# A minibinder against arylamine N-acetyltransferase

The target is an arylamine N-acetyltransferase from Actinomycetes, from a family of enzymes that acetylate aromatic amines.

Target sequence: MSGIDISAYLARLGLPAAPPSAEALAALHAAHVERVPFETLDRPPGIDPRRSLTRIVGQGRGGVCYHLNGAFHLLLRELGYRVGMHAAGVQSGYNPNPVGANGTHNVLTVSGLPAPGNPGGRWILDVGSGEGFHRPLPLAPGTYTQGPFTYRVRPSEATPGGWRVDYDRLESCSGVDFTLEEATTEQFAATFDRLADQEMSIFFVYGWVKRHHATGFDELIGCQLSAVGPAGRTTRTLTTAEDYLAALSQIFGLTLPHLTDEERHGIWERFHHIWTTRDFRKDMFPAGNRRHRPQGDRNRELSPQ

Starting binder, 71 residues: DDLDEKFADPARRMIQLIMAFLQWFGQKNSGDPGPPPKLDRPPTEDDFDDFAKRIKKQYPDSKPDHDMLDQ

Modelled complex:
Amino acid sequence: MSGIDISAYLARLGLPAAPPSAEALAALHAAHVERVPFETLDRPPGIDPRRSLTRIVGQGRGGVCYHLNGAFHLLLRELGYRVGMHAAGVQSGYNPNPVGANGTHNVLTVSGLPAPGNPGGRWILDVGSGEGFHRPLPLAPGTYTQGPFTYRVRPSEATPGGWRVDYDRLESCSGVDFTLEEATTEQFAATFDRLADQEMSIFFVYGWVKRHHATGFDELIGCQLSAVGPAGRTTRTLTTAEDYLAALSQIFGLTLPHLTDEERHGIWERFHHIWTTRDFRKDMFPAGNRRHRPQGDRNRELSPQ
Amino acid sequence: DDLDEKFADPARRMIQLIMAFLQWFGQKNSGDPGPPPKLDRPPTEDDFDDFAKRIKKQYPDSKPDHDMLDQ
């Protein structure tokens, strides 16, 4: 298919081509969450899956959920899998209520791959969260272990007719709800723009990088690098461009090969400055709405746009 | 080790609280679950303080530190 470089994508994942199977799918998912991180080091102008794939393969980048699951959806289709995309919502750990399948996230499903422990042959996939689950989960009620992590799959209460994955207790989010209705990437375009400007703006302010592996998570927020696993969390602050860029390439697989040395150093300078001057209350409110609202702003809100 | 399960890193806890707040604010202004609605207005500092009070009531022993919220 024009514009899809499957061999280069598989090379990024460190995997050979293989026919569709549950085993091959698990290898693809595991490699993807380990080697193609969730990251907000820049803000792509959109979520088109072909552009996302080009950024991942040709620029050594990752992205947010729509970029990652969008590109992975294309890869799986080209490899011959029966893959669907679905609206989802990830419940943050301090939010007492699930958000339902409100489209603030997306997940994938693959069908037609029965295996021991999953005779129905449908699988839940998500390479777009930076945490979540390392390998596909059965789309069937149950409790499943993956290394030190435990996940529960069940019908969604917040999304009738949909499903829920309860995440392991070590994860920062509580779980994800999703519908089984088919979705396309275009359905999320307006949502991505809103999220990037509002609900997820803090991700882009500090520069988040996250990846999952078999026994834990690695996380870089601003200059703070953490490793999380069953033994606990270790955290250290990166204080040099050398250490920061080495973490991006060696831990997170962000090689950035078409950037100059000056451009890569500029990423460090931006996020180091933001982290060392951080003010969480100011930073969580974009400049246009960080302060209390003057009388003029209140009048503007009463005038329809 | 800088971290154990009994005492989470303060910066990480604040960021988790901010993420939860922004998500909760979207729910509060949207009504029912489903495709995300257009927000009526941007969130404010008062909205965050209201959310923080709710979290303090909901999770008294595991709630974010108030001193951390003022940083």

The binder's second helix lay across a site combining a hydrophobic patch (Phe203, Trp208, Phe280, Met284), a strand and loop running from Val90 to Val99, and a charged rim (Glu219, Arg233, Arg281). All structures and binding effects described here were computed, not measured. Each design was compared with its parent, the best design up to that point. Substitutions refer to the binder.

## The binder's long loop and the charged rim

Pro37→Leu lowered predicted affinity. The loop proline had only grazed target Arg194, and the variant could not be placed reliably. Proline's rigidity may have helped shape the loop.

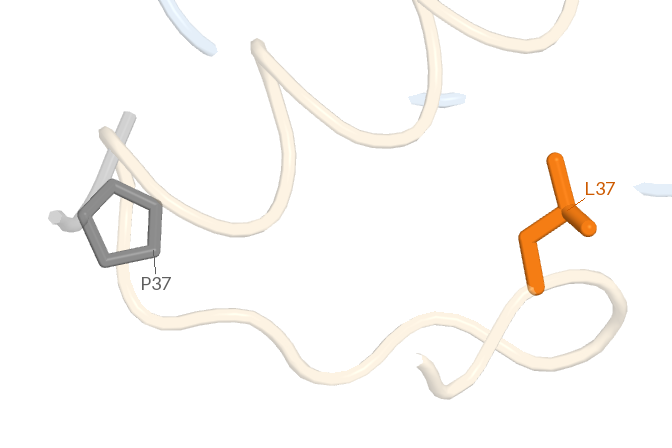
Pro37→Leu laid onto the parent's pose, with the old side chain gray and the new one orange; target residues, blue in close-ups, are too distant to appear here. Dashes in these pictures mark polar contacts in a single prediction; the text follows the consensus of the predictions, so the two can differ.

With Arg12→Thr + Leu39→Tyr, predicted affinity rose, and this design became the parent. Arg12, in helix 2, had formed salt bridges with target Glu131 and Glu219 but sat beside the positive Arg233. Threonine hydrogen-bonded to Arg233 instead, plausibly relieving repulsion. In the loop, Tyr39 packed against target Glu199, which leucine had only brushed. Neither substitution was tested alone.

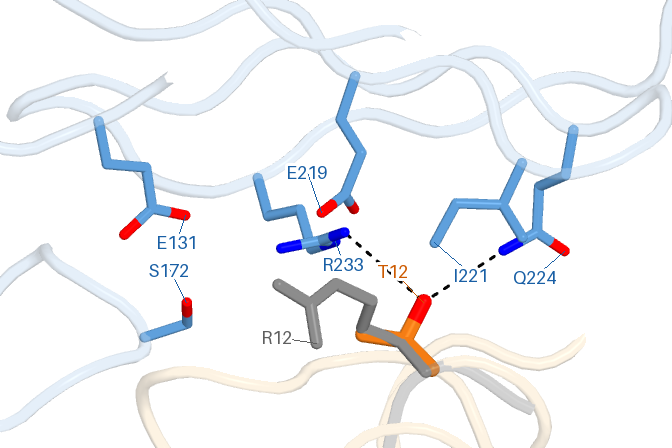
Arg12→Thr with target Glu131, Glu219 and Arg233.

## Along the target's Val90–Val99 segment

Trp24→Gln left predicted affinity about the same and was not kept. This helix 2 tryptophan had no persistent target contact, and glutamine just reached target Asn95 and Pro96, so little was exchanged.

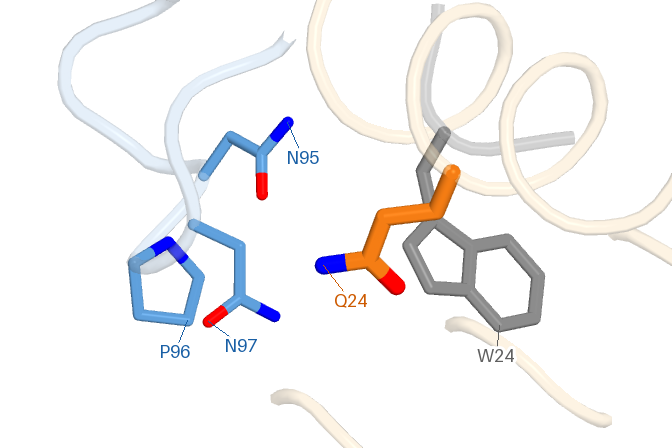
Trp24→Gln with target Asn95, Pro96 and Asn97.

Predicted affinity fell sharply with Asp4→Tyr + Gln27→Arg, which yielded no dependable binding pose. Asp4, in helix 1, had made no lasting contact, whereas Gln27, in helix 2, had hydrogen-bonded to the backbone of target Pro98 and packed against Val99. The longer, charged arginine may have spoiled that fit, though Tyr4 could also be responsible.

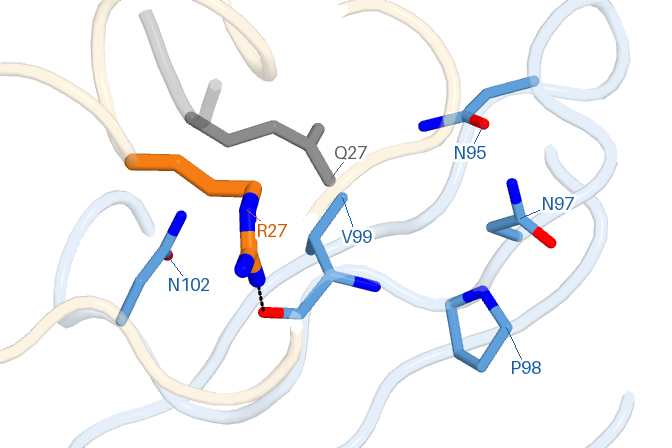
Gln27→Arg with target Asn95, Pro98 and Val99.

Asp65→Thr ranked higher and was carried forward. The helix 4 aspartate had no regular partner on the target; threonine both hydrogen-bonded to and packed against target Tyr94. Its hydroxyl and methyl groups probably suit a polar aromatic neighbor better than a carboxylate does. Binder Arg13 and Tyr59 also gained contacts with Tyr94, while Asp9 lost its salt bridge to target Arg233.

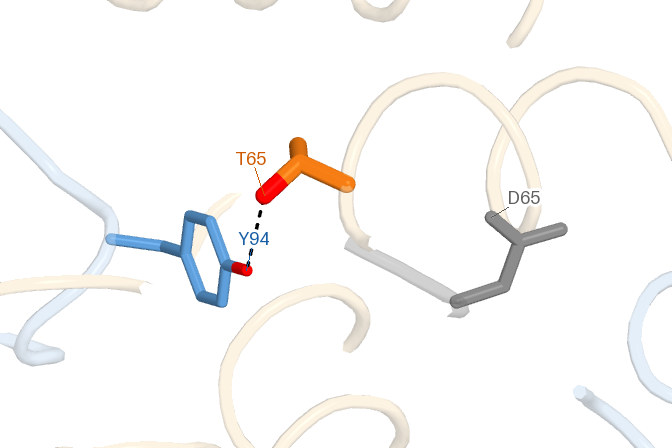
Asp65→Thr with target Tyr94, the old binder laid onto the new pose.

Leu3→Ala + Ala20→His was expected to hurt binding and was dropped. Position 3, in helix 1, still touched target Tyr94, though with a smaller side chain. His20, in helix 2, kept alanine's contacts with Tyr94 and Asn95 and added a hydrogen bond to the Tyr94 backbone. Binder Met19 lost target Val90, while Asp9 gained packing against Arg233. Reduced hydrophobic contact may have outweighed the new bond, but the two substitutions cannot be separated.

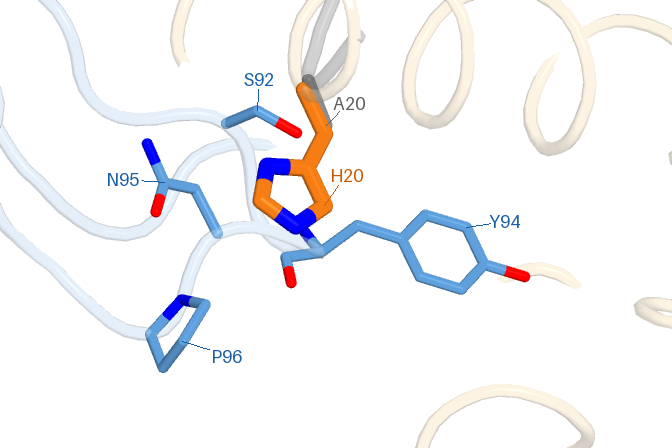
Ala20→His with target Ser92, Tyr94, Asn95 and Pro96.

## The edges of the interface

Pro35→Arg + Pro42→Gly ranked level with the parent, which was retained. Both positions lay in the binder's loop. Arg35 skimmed target Asn102, as proline had, and Gly42 brushed Asn289 where proline had no consistent contact. Binder Asp9 regained its Arg233 salt bridge and hydrogen-bonded to target Ser226, without evident benefit.

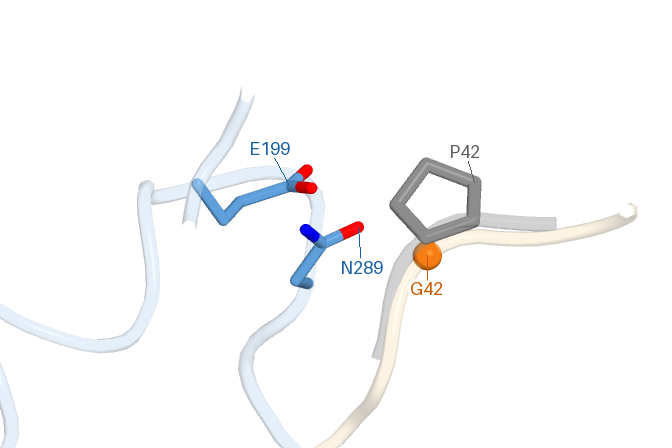
Pro42→Gly with target Glu199 and Asn289.

Predicted affinity also held steady with Gln58→Leu, which was set aside. Both side chains packed from helix 3 against target Pro96, suggesting that this contact did not need the amide. The same Asp9 interactions appeared again.

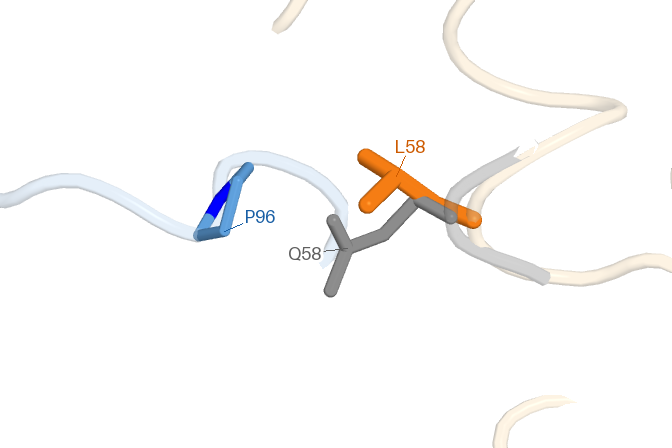
Gln58→Leu with target Pro96.

## Helix 2 and the neighboring loop

Pro10→Ala + Ala20→Gln ranked far lower, and its position on the target was uncertain. Pro10 had no stable target contact but may have set the geometry at the start of helix 2. Ala20 had rested against target Tyr94 and Asn95, where a flexible polar side chain might be unfavorable. Either substitution could explain the fall.

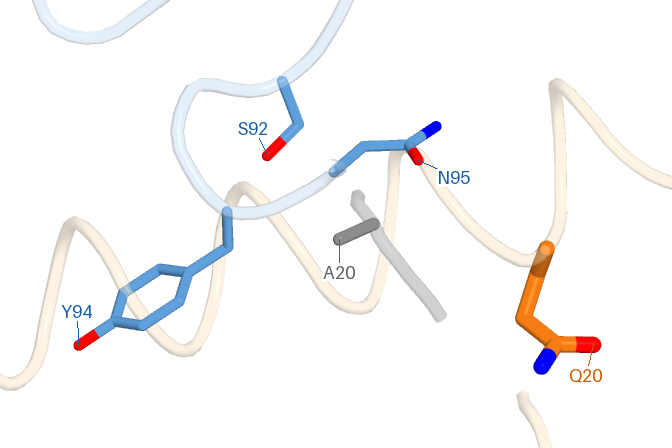
Ala20→Gln laid onto the parent's pose, with target Ser92, Tyr94 and Asn95.

Tyr39→Met made little difference to predicted affinity, so tyrosine stayed. Its hydrogen bond and packing with target Glu199 gave way to glancing contacts with Gln198 and Glu199. This suggests that the loop tyrosine was dispensable and that Thr12 supplied more of their earlier joint gain.

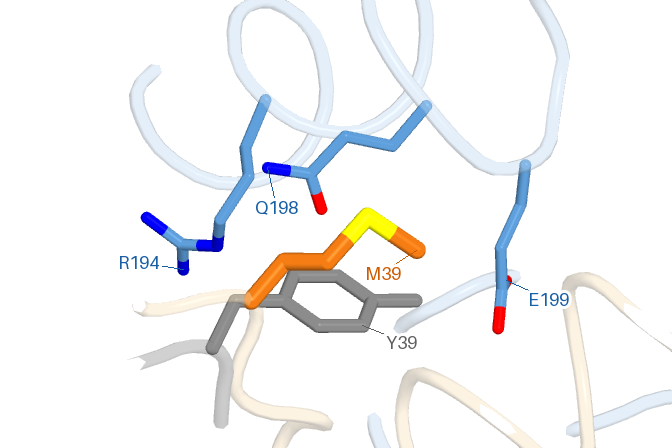
Tyr39→Met with target Arg194, Gln198 and Glu199.

For Met19→Ile, the ranking was essentially unchanged, and the parent remained. Methionine had packed against target Val90, Ser92 and Cys173; the branched isoleucine kept Ser92 but otherwise met Phe203 and Trp208. Binder Gln16 lost a hydrogen bond to the backbone of target Gly93. One set of hydrophobic contacts apparently compensated for another.

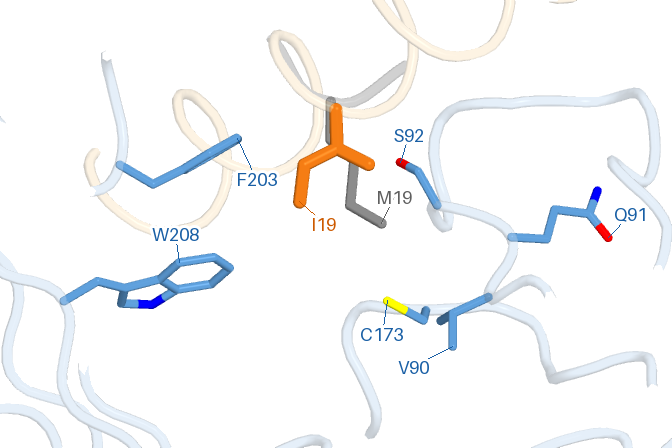
Met19→Ile with target Val90, Ser92, Cys173, Phe203 and Trp208.

Met14→Arg + Met68→Phe had no clear effect on predicted affinity and was not adopted. Met14 had touched target Tyr206, Trp275 and Phe280, while arginine kept only Phe280. In helix 4, Phe68 packed against Phe280 as methionine had. Binder Glu45 gained a hydrogen bond to the backbone of target Arg291. Opposing effects may have canceled.

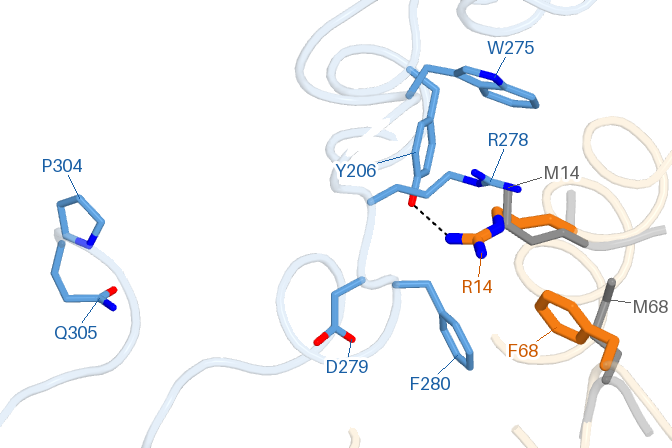
Met14→Arg + Met68→Phe with target Tyr206, Trp275 and Phe280.

Ala20→Tyr ranked alongside the parent and was not taken further. The ring kept the contacts with target Tyr94 and Asn95 and added Pro96. Binder Met19 traded target Val90 for Phe203, and Pro37 lost Thr104. Since tyrosine fitted, bulk alone is unlikely to explain the poorer designs containing His20 or Gln20.

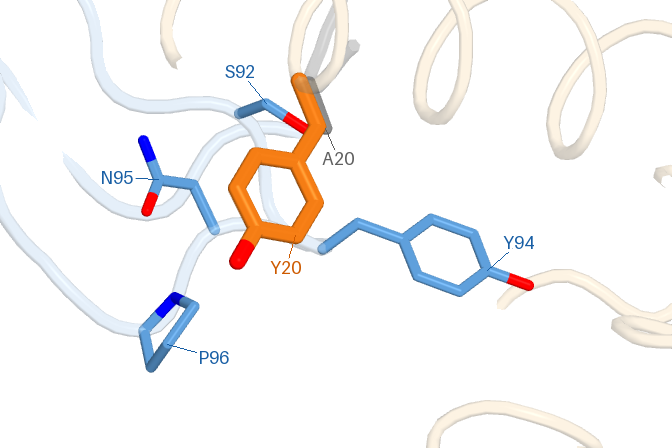
Ala20→Tyr with target Ser92, Tyr94, Asn95 and Pro96.

Predicted affinity was higher with Asp1→Ser + Gln16→Met, and both were kept. Neither terminal residue held a contact with the target. Met16 gave up glutamine's side-chain hydrogen bonds to target Ser92 and the Gly93 backbone, but preserved its own backbone bond to Ser92 and extended its packing from Ser172 to Cys173 and Trp208. Binder Asp9 and Gln27 also gained packing against target Arg233 and Val99, respectively. Hydrophobic burial at position 16 is the likelier explanation, although it was not isolated from the terminal charge change.

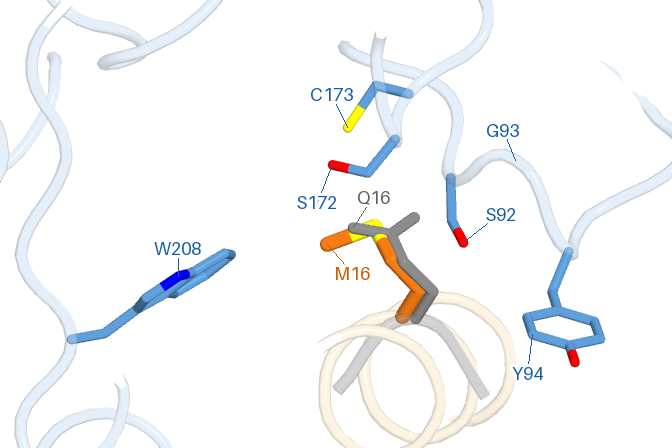
Gln16→Met with target Ser92, Gly93, Ser172, Cys173 and Trp208.

## The resulting complex

The best design carried Asp1→Ser + Arg12→Thr + Gln16→Met + Leu39→Tyr + Asp65→Thr. It ranked far higher than the start, with a confidently predicted interface.

Final sequence: SDLDEKFADPATRMIMLIMAFLQWFGQKNSGDPGPPPKYDRPPTEDDFDDFAKRIKKQYPDSKPTHDMLDQ

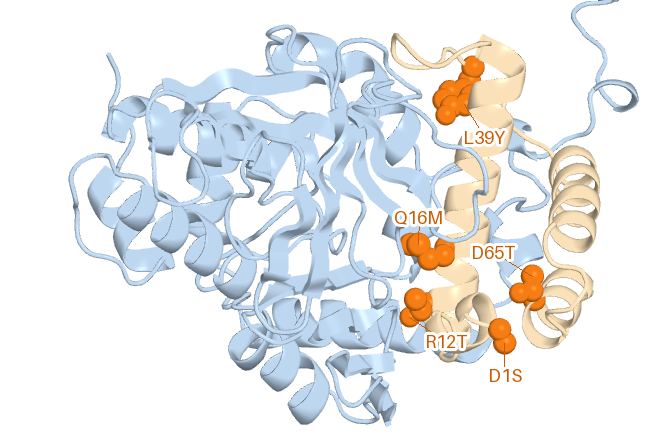
The whole final complex, with the target pale blue, the binder pale orange and side chains that differ from the start as orange spheres.

## What the target wants from a binder

The predictions favor a hydrophobic face on helix 2. Binder Ile15, Ile18, Phe21 and Leu22, supported by Phe48, covered the target's Phe203, Trp208, Phe280 and Met284, although these binder positions were never varied. Methionine appeared to suit position 16, and either methionine or isoleucine served at 19.

Around that core, the predictions favor small, neutral hydrogen-bonding side chains: threonine at 12 beside target Arg233, and at 65 against Tyr94. Binder Gln23 and Gln27 bonded to the target backbone along Val90–Pro98, while the acidic Glu45 and Asp49 paired with target Arg281. Positions 24, 35, 39, 42 and 58 tolerated the replacements tried.

The predictions argue against replacing Pro37 with leucine and, less directly, against positive charge at 12. Arginine at 27, histidine or glutamine at 20, tyrosine at 4 and alanine at 3 or 10 also warrant caution, though each ranked lower only as part of a pair.